The target is AseR, a helix-turn-helix transcriptional repressor from Gammaproteobacteria.

Target sequence: MDARSTVPEYEIDEPSAGFSPIVLFRALSDELRLITLLLIRRERELCVCELTEAFEVSQPKVSRHLAILRDTGLVATERRGQWVYYSINPDLPAWVLRVLDETAAHNEALIQSPLAKLGALAERSAPRCS

The starting binder is an antibody Fv, numbered sequentially along each chain: VH: EVQLVESGGGLVQPKGSLKLSCAASGFTFDDYGMNWVRQAPGKGLEWVARIFSKELDYVTYYADSVKDRFTISRDDSQSMLYLQMNNLKTEDTAMYYCVRMDSSYWGQGTSVTVSS VL: DIQMTQSPASLSASVGETVTITCRASGNINNRLAWFQQKQGKSPQLLVYNANNLADGVPSRFSGSGSGTQYSLKINSLQPEDFGSYYCQHILNIPSTFGGGTKLEIK

Co-folded model of the target and the binder:
């Protein structure tokens, strides 16, 4: 018997399984989405334009991955004027947050370049998202 | 312009089956999860089922009231969302709405009546 | 699971009045709450997302507020087109439960 064949089905009425592991690991399996989550976790919140600048990729590509992350419930959004800010969903189960935190603790090199670009953006004294 | 158009509703007998469709346009359907939400006559809104995008492995969830009777599915090549409803009961009588997962866009609904 | 308790179930008011509808969650939902308006015979429309952000095209007389477990939708200076049903929804991973609704009727 394959142990993976006994994984419980994720139903809305299963309170102990409030977040699907399959959804989590599929979301994390893309490098851009993983780095995005780790950056947001560290910075507490980031907006679309900051992420676009940090990754130096097209805004449509960033927006596609943010839509996927929002659908998972891993991130929450807040519009402030013209900007949308993304934060880690504070209602995530502790085990999900631990996956993110353990990944960050053991893979600091993943976010070094985008962090440096965020730092450079802040030093320009211009609004990051304006 | 984003549009969601449901179809396939109608009158059906108890224990019967029906398949609802929702045609999506005006956005990149492949990138979004989708929901079905229903509203019984004179009643409030009830979430029915959810399906995630291909990138999230098409994971599905169902309300208890429809579990094992309803199946949500999608065809990304045609930008279509489906709800297969089996073993229908009179309490399944409702307007059924196709809803994008961010809740920003709702279809106009398709009516299902389960009556002998 | 988070239960959403919406009150009042119905409310009568006159054009020009200000009304408030409340929604209480059984646990902290950290502003992951949306408000919807449903006019007679039509599908629901998003009014407010993330507790206090107006959706595109929604008049500024609508406002959402709250935090933690307690949330409110306020409608200033009611207009004839504002009568109908209002729903809150907890927009978290699973389940995505709705409040029981509030029917806003003309007095």
């Amino acid at each position: 018997m394959d142990a993976r064949s006994t994984v419980p089905e994720y139903e809305i009425d299963e309170p102990s399984a409030g977040f699907s592991p399959i959804v989590l690991f599929r979301a994390l399996s893309d490098e851009l989405r993983l780095i995005t989550l780790l950056l947001i976790r560290r910075e507490r919140e980031l907006c679309v334009c900051e992420l676009t600048e940090a990754f130096e990729v097209s805004q449509p590509k960033v927006s596609r991955h943010l839509a996927i992350l929002r659908d998972t419930g891993l991130v929450a959004t807040e519009r402030r004027g013209q900007w949308v800010y993304y934060s880690i969903n504070p209602d995530l189960p502790a085990w999900v947050l631990r996956v993110l935190d353990e990944t960050a603790a053991h893979n600091e090199a993943l976010i070094q370049s985008p962090l440096a670009k965020l730092g450079a953006l802040a030093e320009r004294s211009a609004p990051r998202c304006s | 312009e984003v549009q969601l158009v449901e179809s396939g509703g109608g009158l059906v007998q108890p224990k019967g089956s029906l398949k609802l469709s929702c045609a999506a346009s005006g956005f990149t359907f492949d990138d979004y999860g989708m929901n079905w939400v229903r509203q019984a006559p004179g009643k409030g809104l009830e979430w029915v089922a959810r399906i995630f995008s291909k990138e999230l492995d098409y994971v599905t969830y169902y309300a208890d009231s429809v579990k094992d009777r309803f199946t949500i599915s999608r065809d990304d090549s045609q930008s279509m969302l489906y709800l297969q409803m089996n073993n229908l009961k009179t309490e399944d009588t409702a307007m059924y709405y196709c809803v994008r997962m961010d809740s920003s866009y709702w279809g106009q609904g398709t009516s299902v009546t389960v009556s002998s | 699971d988070i239960q959403m308790t919406q009150s009042p179930a119905s409310l009568s008011a006159s054009v020009g009045e200000t009304v408030t509808i409340t929604c209480r969650a059984s646990g902290n939902i950290n502003n992951r709450l949306a408000w919807f308006q449903q006019k007679q015979g039509k599908s629901p429309q998003l009014l407010v997302y993330n507790a206090n952000n107006l959706a595109d095209g929604v008049p500024s007389r609508f406002s959402g507020s709250g935090s933690g477990t307690q949330y409110s939708l306020k409608i200033n200076s009611l207009q004839p087109e504002d009568f109908g049903s209002y729903y809150c929804q907890h927009i978290l991973n699973i389940p995505s439960t709705f409040g029981g609704g509030t029917k806003l009727e003309i007095k």

The site spans two helical stretches of the target, around Val23 to Arg33 and Arg64 to Thr72, with a strand and neighbouring loops. At the start, heavy Asp31 and Glu55 form salt bridges to target arginines, heavy Phe52 and Leu56 pack against the helices, and the light chain reaches target Thr77, Pro90 and Asp91. All structures and binding changes here come from a model's assessment of each variant's interface, and none is measured.

## Candidate 1: heavy 102, light 50 and 53

Glutamine in place of heavy Asp102, threonine in place of light Asn50 and histidine in place of light Asn53 come out far behind in the prediction. Asn50 donates or accepts a hydrogen bond at the backbone of target Thr77, while Asp102 only grazes target Arg70 and Asp71, and Asn53 target Glu78 and Arg79. The variant has no reliable placement. Losing the hydrogen bond could matter, but no change is isolated.

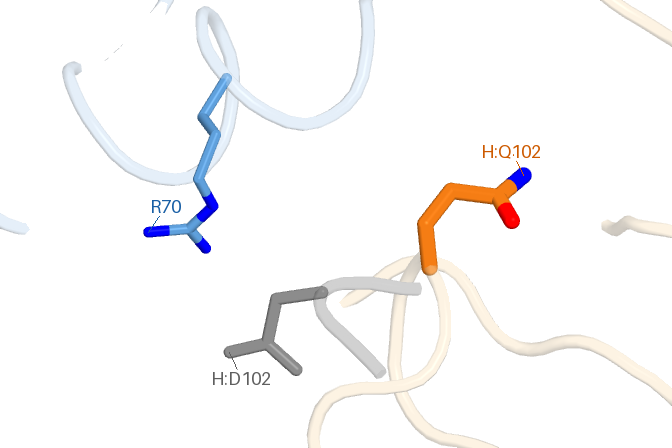
Glutamine in place of heavy Asp102, overlaid on the earlier pose near target Arg70, with the old side chain gray, the new one orange and target residues blue. Only one of the repeated predictions is pictured each time, with dashes for its possible hydrogen bonds; a bond that most other predictions lack is treated as absent in the text.

## Candidate 2: light 49

Lysine in place of light Tyr49 gives a poorer predicted binder. This framework tyrosine brushes target Arg79, and the lysine brushes target Thr77 instead. A positive charge near an arginine may be unwelcome, though such faint contacts explain little.

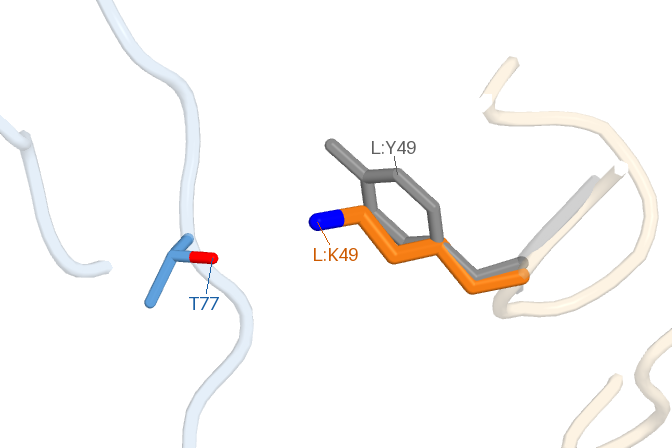
Lysine in place of light Tyr49, beside target Thr77.

## Candidate 3: light 93 to 95

Arginines in place of light Asn93 and Ile94, with alanine in place of light Pro95, are predicted to be severely damaging. Of the original CDR-L3 residues, only Asn93 touches the target, faintly, at Gly18 and Phe19. The model cannot dock the variant convincingly. Two long, charged side chains may suit this uncharged patch poorly, or the loop may change shape.

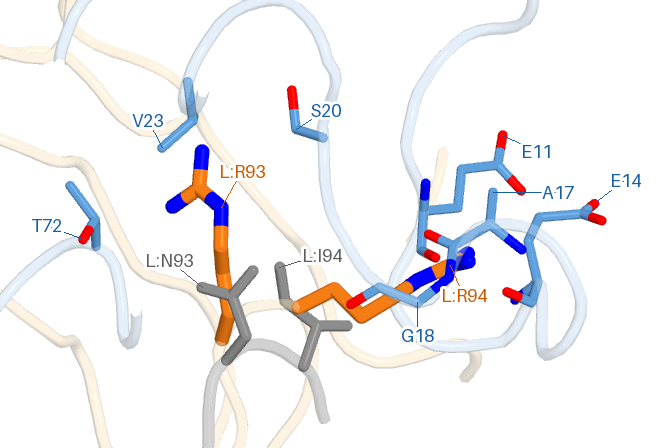
Arginines in place of light Asn93 and Ile94, overlaid on the earlier pose near target Gly18, Ser20 and Val23.

## Candidate 4: heavy 52, light 92 and 93

With tryptophan in place of heavy Phe52, glycine in place of light Leu92 and serine in place of light Asn93, the design falls far behind in the prediction. Phe52 makes a nonpolar contact with target Val23, whereas the light residues have little or no contact. No dependable pose remains. The larger ring might crowd Val23, or glycine might loosen CDR-L3.

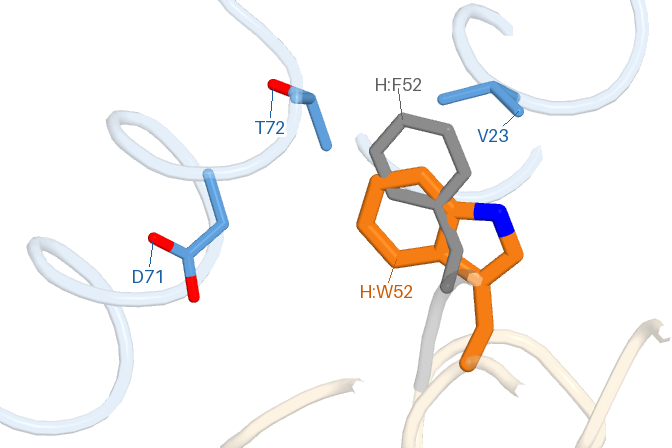
Tryptophan in place of heavy Phe52, with target Val23, Asp71 and Thr72.

## Candidate 5: heavy 32 and 57, light 92

Glutamine in place of heavy Tyr32, glycine in place of heavy Asp57 and phenylalanine in place of light Leu92 make a much poorer predicted binder. In the incumbent, the best design so far, Tyr32 rests on target Ala67 and Asp57 on target Arg26. The variant's placement is uncertain, and this candidate alone cannot show which change is responsible.

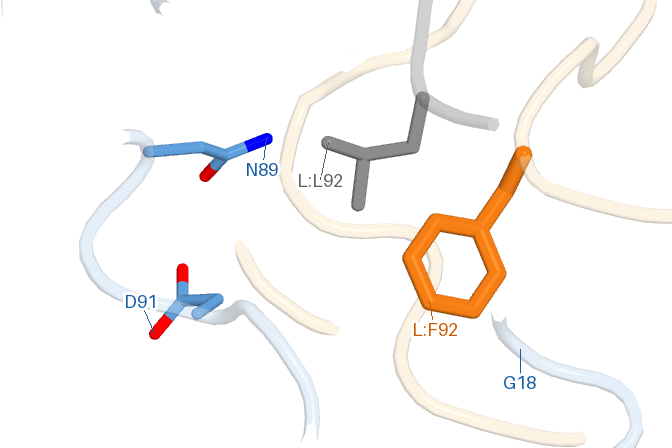
Phenylalanine in place of light Leu92, with target Gly18, Asn89 and Asp91.

## Candidate 6: heavy 59

Tryptophan in place of heavy Val59 is predicted to be highly damaging. The valine just reaches target Ile22 and Val23, and with tryptophan the model finds no credible pose. Those neighbours are nonpolar, but there is probably too little room for an indole.

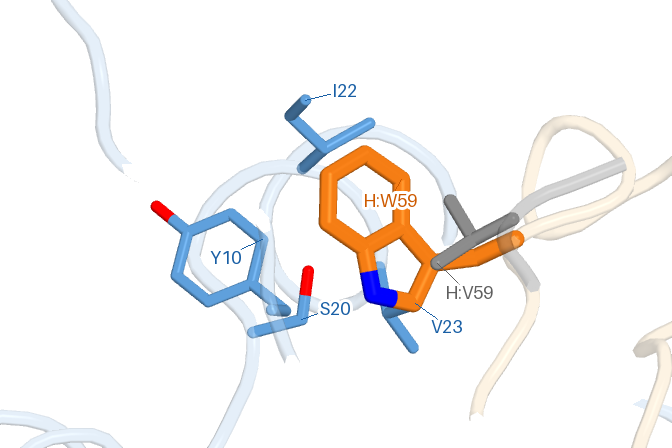
Tryptophan in place of heavy Val59, overlaid on the earlier pose near target Ile22 and Val23.

## Candidate 7: heavy 56, light 32 and 92

Arginine in place of heavy Leu56, asparagine in place of light Arg32 and valine in place of light Leu92 land far behind in the prediction. Leu56 nestles among target Arg26, Ala27, Ile68 and Thr72, while light Arg32 only skims target Asn89. The variant docks unreliably. A long cation in that largely nonpolar recess is a plausible cause, though it is not tested alone.

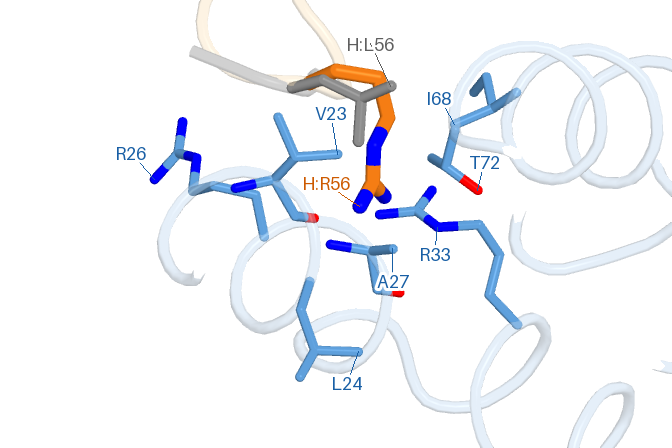
Arginine in place of heavy Leu56, overlaid on the earlier pose among target Arg26, Ala27, Ile68 and Thr72.

## Candidate 8: light 30, 49 and 92

Tyrosine in place of light Asn30, glutamine in place of light Tyr49 and glutamate in place of light Leu92 are together predicted to be tolerated, about level with the incumbent. Asn30 lies against target Pro90 and Asp91, and the tyrosine covers target Asp91, Leu92 and Pro93. Neither Gln49 nor Glu92 holds a lasting contact. Gains and losses may cancel, and the changes are not kept.

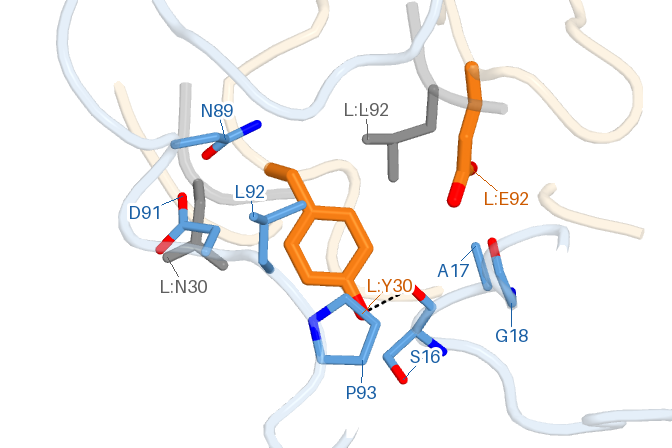
Tyrosine in place of light Asn30 and glutamate in place of light Leu92, near target Gly18, Asp91 and Pro93.

## Candidate 9: light 92

On its own, phenylalanine in place of light Leu92 gives a far poorer predicted binder. The leucine has no persistent target contact and the variant no trustworthy pose, so contacts offer no explanation. Since glutamate was tolerated in combination, the bulky ring may disturb the binder's own loops. This change could be enough to account for candidate 5.

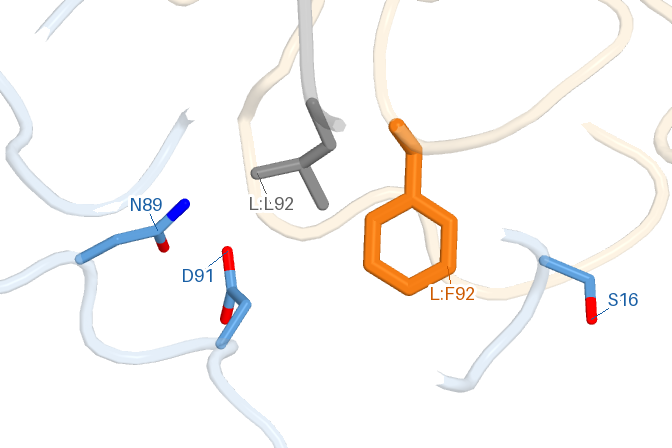
Phenylalanine in place of light Leu92, with target Ser16, Asn89 and Asp91.

## Candidate 10: light 32

Methionine in place of light Arg32 leaves predicted binding essentially unchanged. Both side chains graze target Asn89, and methionine also grazes target Gly73. The charge seems to contribute little in this pose, and the incumbent keeps its arginine.

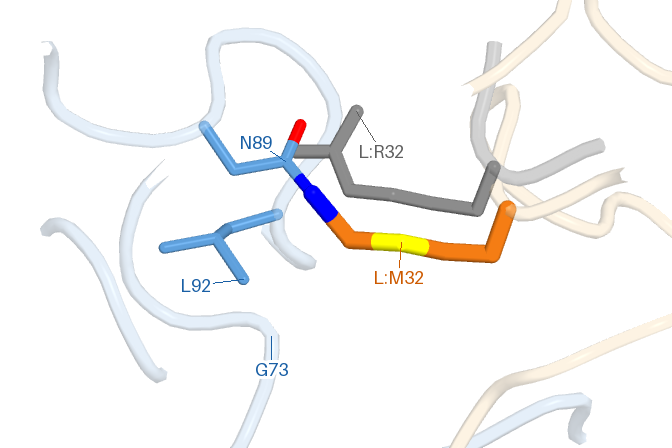
Methionine in place of light Arg32, near target Gly73 and Asn89.

## Candidate 11: heavy 57, light 30 and 49

Glutamate in place of heavy Asp57, phenylalanine in place of light Asn30 and threonine in place of light Tyr49 come out behind in the prediction. Glu57 still leans on target Arg26, Phe30 trades target Pro90 for Pro93 while keeping Asp91, and light Leu92 now meets target Phe19. Thr49 loses the faint touch on target Arg79. These shifts do not clearly explain the decline.

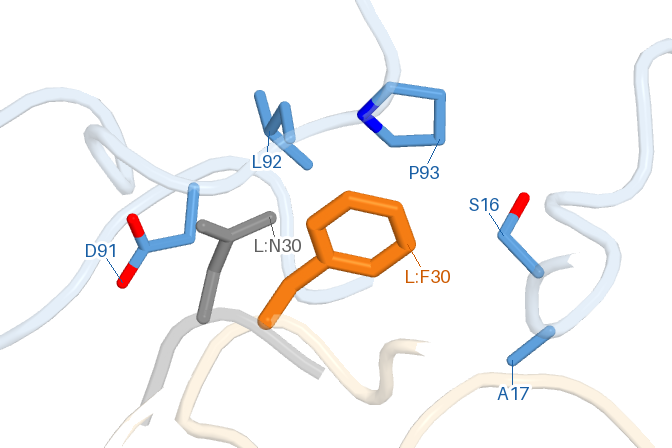
Phenylalanine in place of light Asn30, near target Asp91 and Pro93.

## Candidate 12: heavy 56

Phenylalanine in place of heavy Leu56 is predicted to be very damaging. Leucine fits between target Arg26, Ala27, Ile68 and Thr72, but the variant has no settled pose. As both residues are hydrophobic, the recess appears to select for size and shape, which would also fit the arginine result.

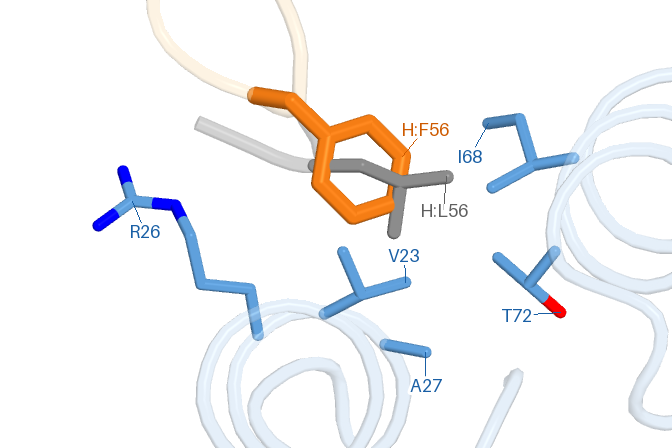
Phenylalanine in place of heavy Leu56, among target Arg26, Ala27, Ile68 and Thr72.

## Candidate 13: heavy 32

Arginine in place of heavy Tyr32 makes a better predicted binder and becomes the incumbent. The tyrosine's packing on target Ala67 gives way to a salt bridge with target Asp71, which apparently outweighs the nearby positive charge of target Arg70. Elsewhere, light Asn28 gains contact with target Ser16.

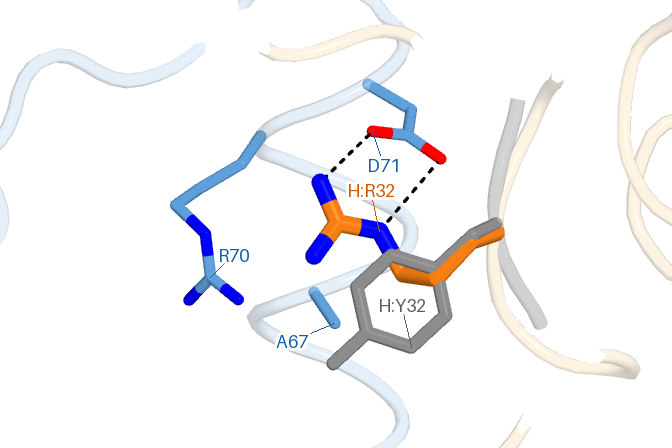
Arginine in place of heavy Tyr32, with target Ala67, Arg70 and Asp71.

## Candidate 14: light 27

Arginine in place of light Gly27 falls behind the new incumbent in the prediction. A marginal contact moves from target Pro15 to Ser16, and light Asn28 loses its main-chain hydrogen bond with target Pro15. Glycine may permit the backbone shape that this bond needs.

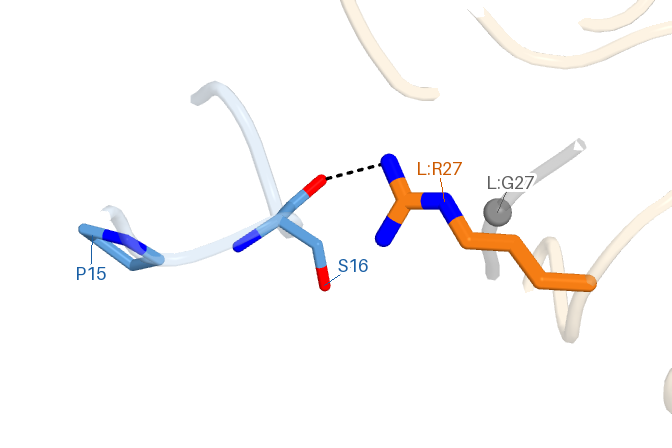
Arginine in place of light Gly27, beside target Pro15 and Ser16.

## Candidate 15: heavy 57

Glycine in place of heavy Asp57 is predicted to be advantageous and is carried forward. In the incumbent, the aspartate both packs against target Arg26 and forms a salt bridge with it, whereas glycine hardly reaches it. The contacts do not explain the gain, although glycine might ease the CDR-H2 turn beside Leu56. The same change was present in candidate 5, where its companions may have masked any benefit.

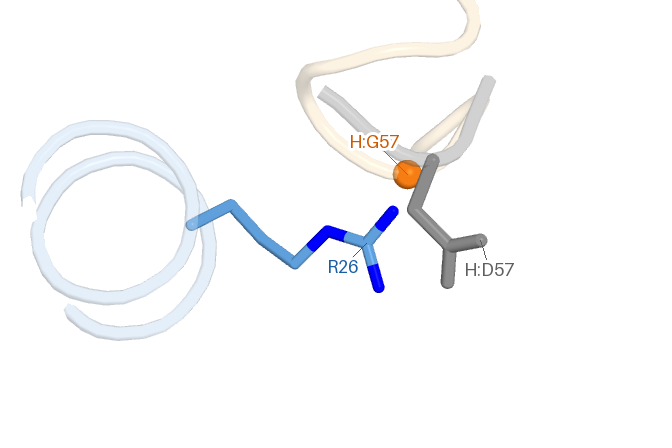
Glycine in place of heavy Asp57, beside target Arg26.

## Candidate 16: light 30, 94 and 95

Tryptophan in place of light Asn30, with tyrosines in place of light Ile94 and Pro95, comes out ahead in the prediction, and all three join the incumbent. Where Asn30 packs only against target Asp91, Trp30 spans target Ala17, Gly18, Phe19, Asp91 and Pro93, with a backbone hydrogen bond to target Asn89. Tyr94 lies along target Gly18 to Ser20, where isoleucine had no lasting contact, while position 95 still makes none.

Light Arg32 also gains a hydrogen bond to the backbone of target Arg70 and contact with target Gly73, and light Asn93 settles against target Phe19. Broad rings plausibly suit these loops, though the credit belongs to the set.

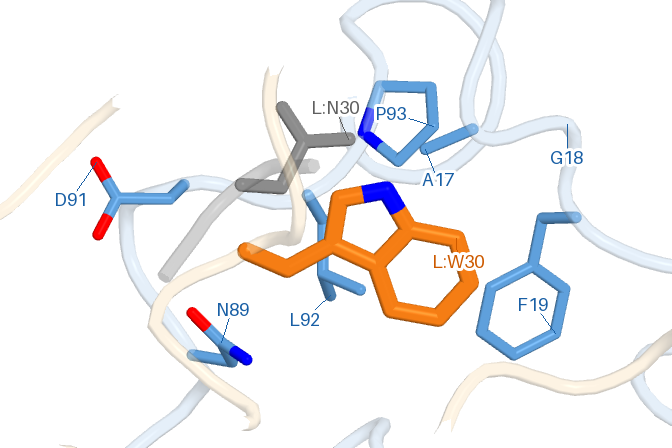
Tryptophan in place of light Asn30, among target Ala17, Phe19, Asn89, Asp91 and Pro93.

## Candidate 17: heavy 52, 55 and 56

Glycine in place of heavy Phe52, tyrosine in place of heavy Glu55 and alanine in place of heavy Leu56 yield a much poorer predicted binder. They remove the ring on target Val23, the carboxylate bridging target Arg33 and Arg64, and most of the side chain filling the recess by target Ile68. No convincing pose survives, and each loss could contribute.

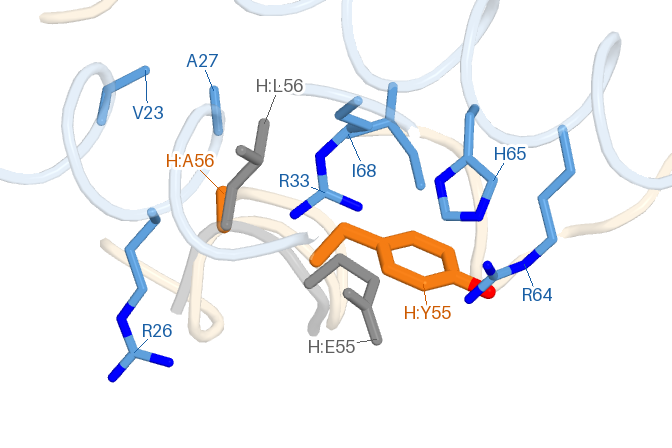
Tyrosine in place of heavy Glu55 and alanine in place of heavy Leu56, overlaid on the earlier pose near target Arg33, Arg64 and Ile68.

## The resulting design

The best design is candidate 16, carrying heavy Arg32 and Gly57 and light Trp30, Tyr94 and Tyr95. It is a far better predicted binder than the start, with a confidently modelled interface.

Final sequences: VH: EVQLVESGGGLVQPKGSLKLSCAASGFTFDDRGMNWVRQAPGKGLEWVARIFSKELGYVTYYADSVKDRFTISRDDSQSMLYLQMNNLKTEDTAMYYCVRMDSSYWGQGTSVTVSS VL: DIQMTQSPASLSASVGETVTITCRASGNIWNRLAWFQQKQGKSPQLLVYNANNLADGVPSRFSGSGSGTQYSLKINSLQPEDFGSYYCQHILNYYSTFGGGTKLEIK

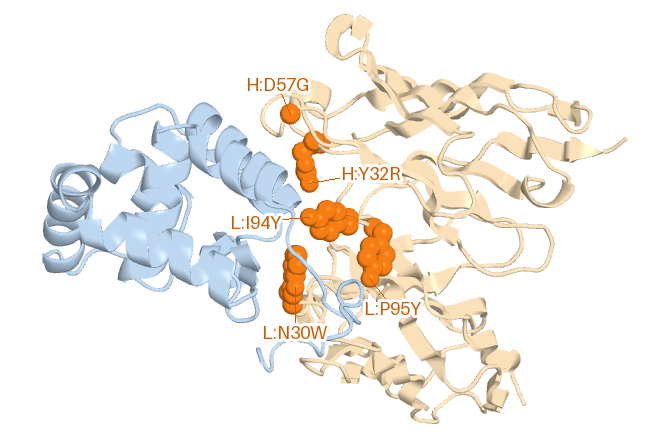
The final complex, with the target pale blue, the binder pale orange and side chains that differ from the start as orange spheres.

## What this target wants

On the target's helices, the predictions favor matched charges around closely fitted nonpolar contacts. Acidic heavy Asp31 pairs with target Arg64, heavy Glu55 with target Arg33 and Arg64, and basic heavy Arg32 with target Asp71, which also bonds to the backbone of heavy Gly33. Heavy Phe52 covers target Val23, and leucine suits the recess at heavy 56. At heavy 57, glycine is preferred even at the cost of a salt bridge.

On the target's loops, the predictions favor aromatic side chains at light 30 and 94, tested together with Tyr95, though smaller rings at light 30 brought no gain in other combinations. Polar light-chain residues complete the modelled interface: Asn31 bonds to target Asp91, Asn53 to the backbone of target Thr77, and Asn93 to the backbones of target Ser20 and Thr72, while Asp56 pairs with target Arg79.

The predictions argue against phenylalanine at heavy 56 or light 92, tryptophan at heavy 59, lysine at light 49 and arginine at light 27, each unfavorable alone. They also disfavor replacing heavy Phe52, Glu55 and Leu56 together, or the arginine-rich version of CDR-L3.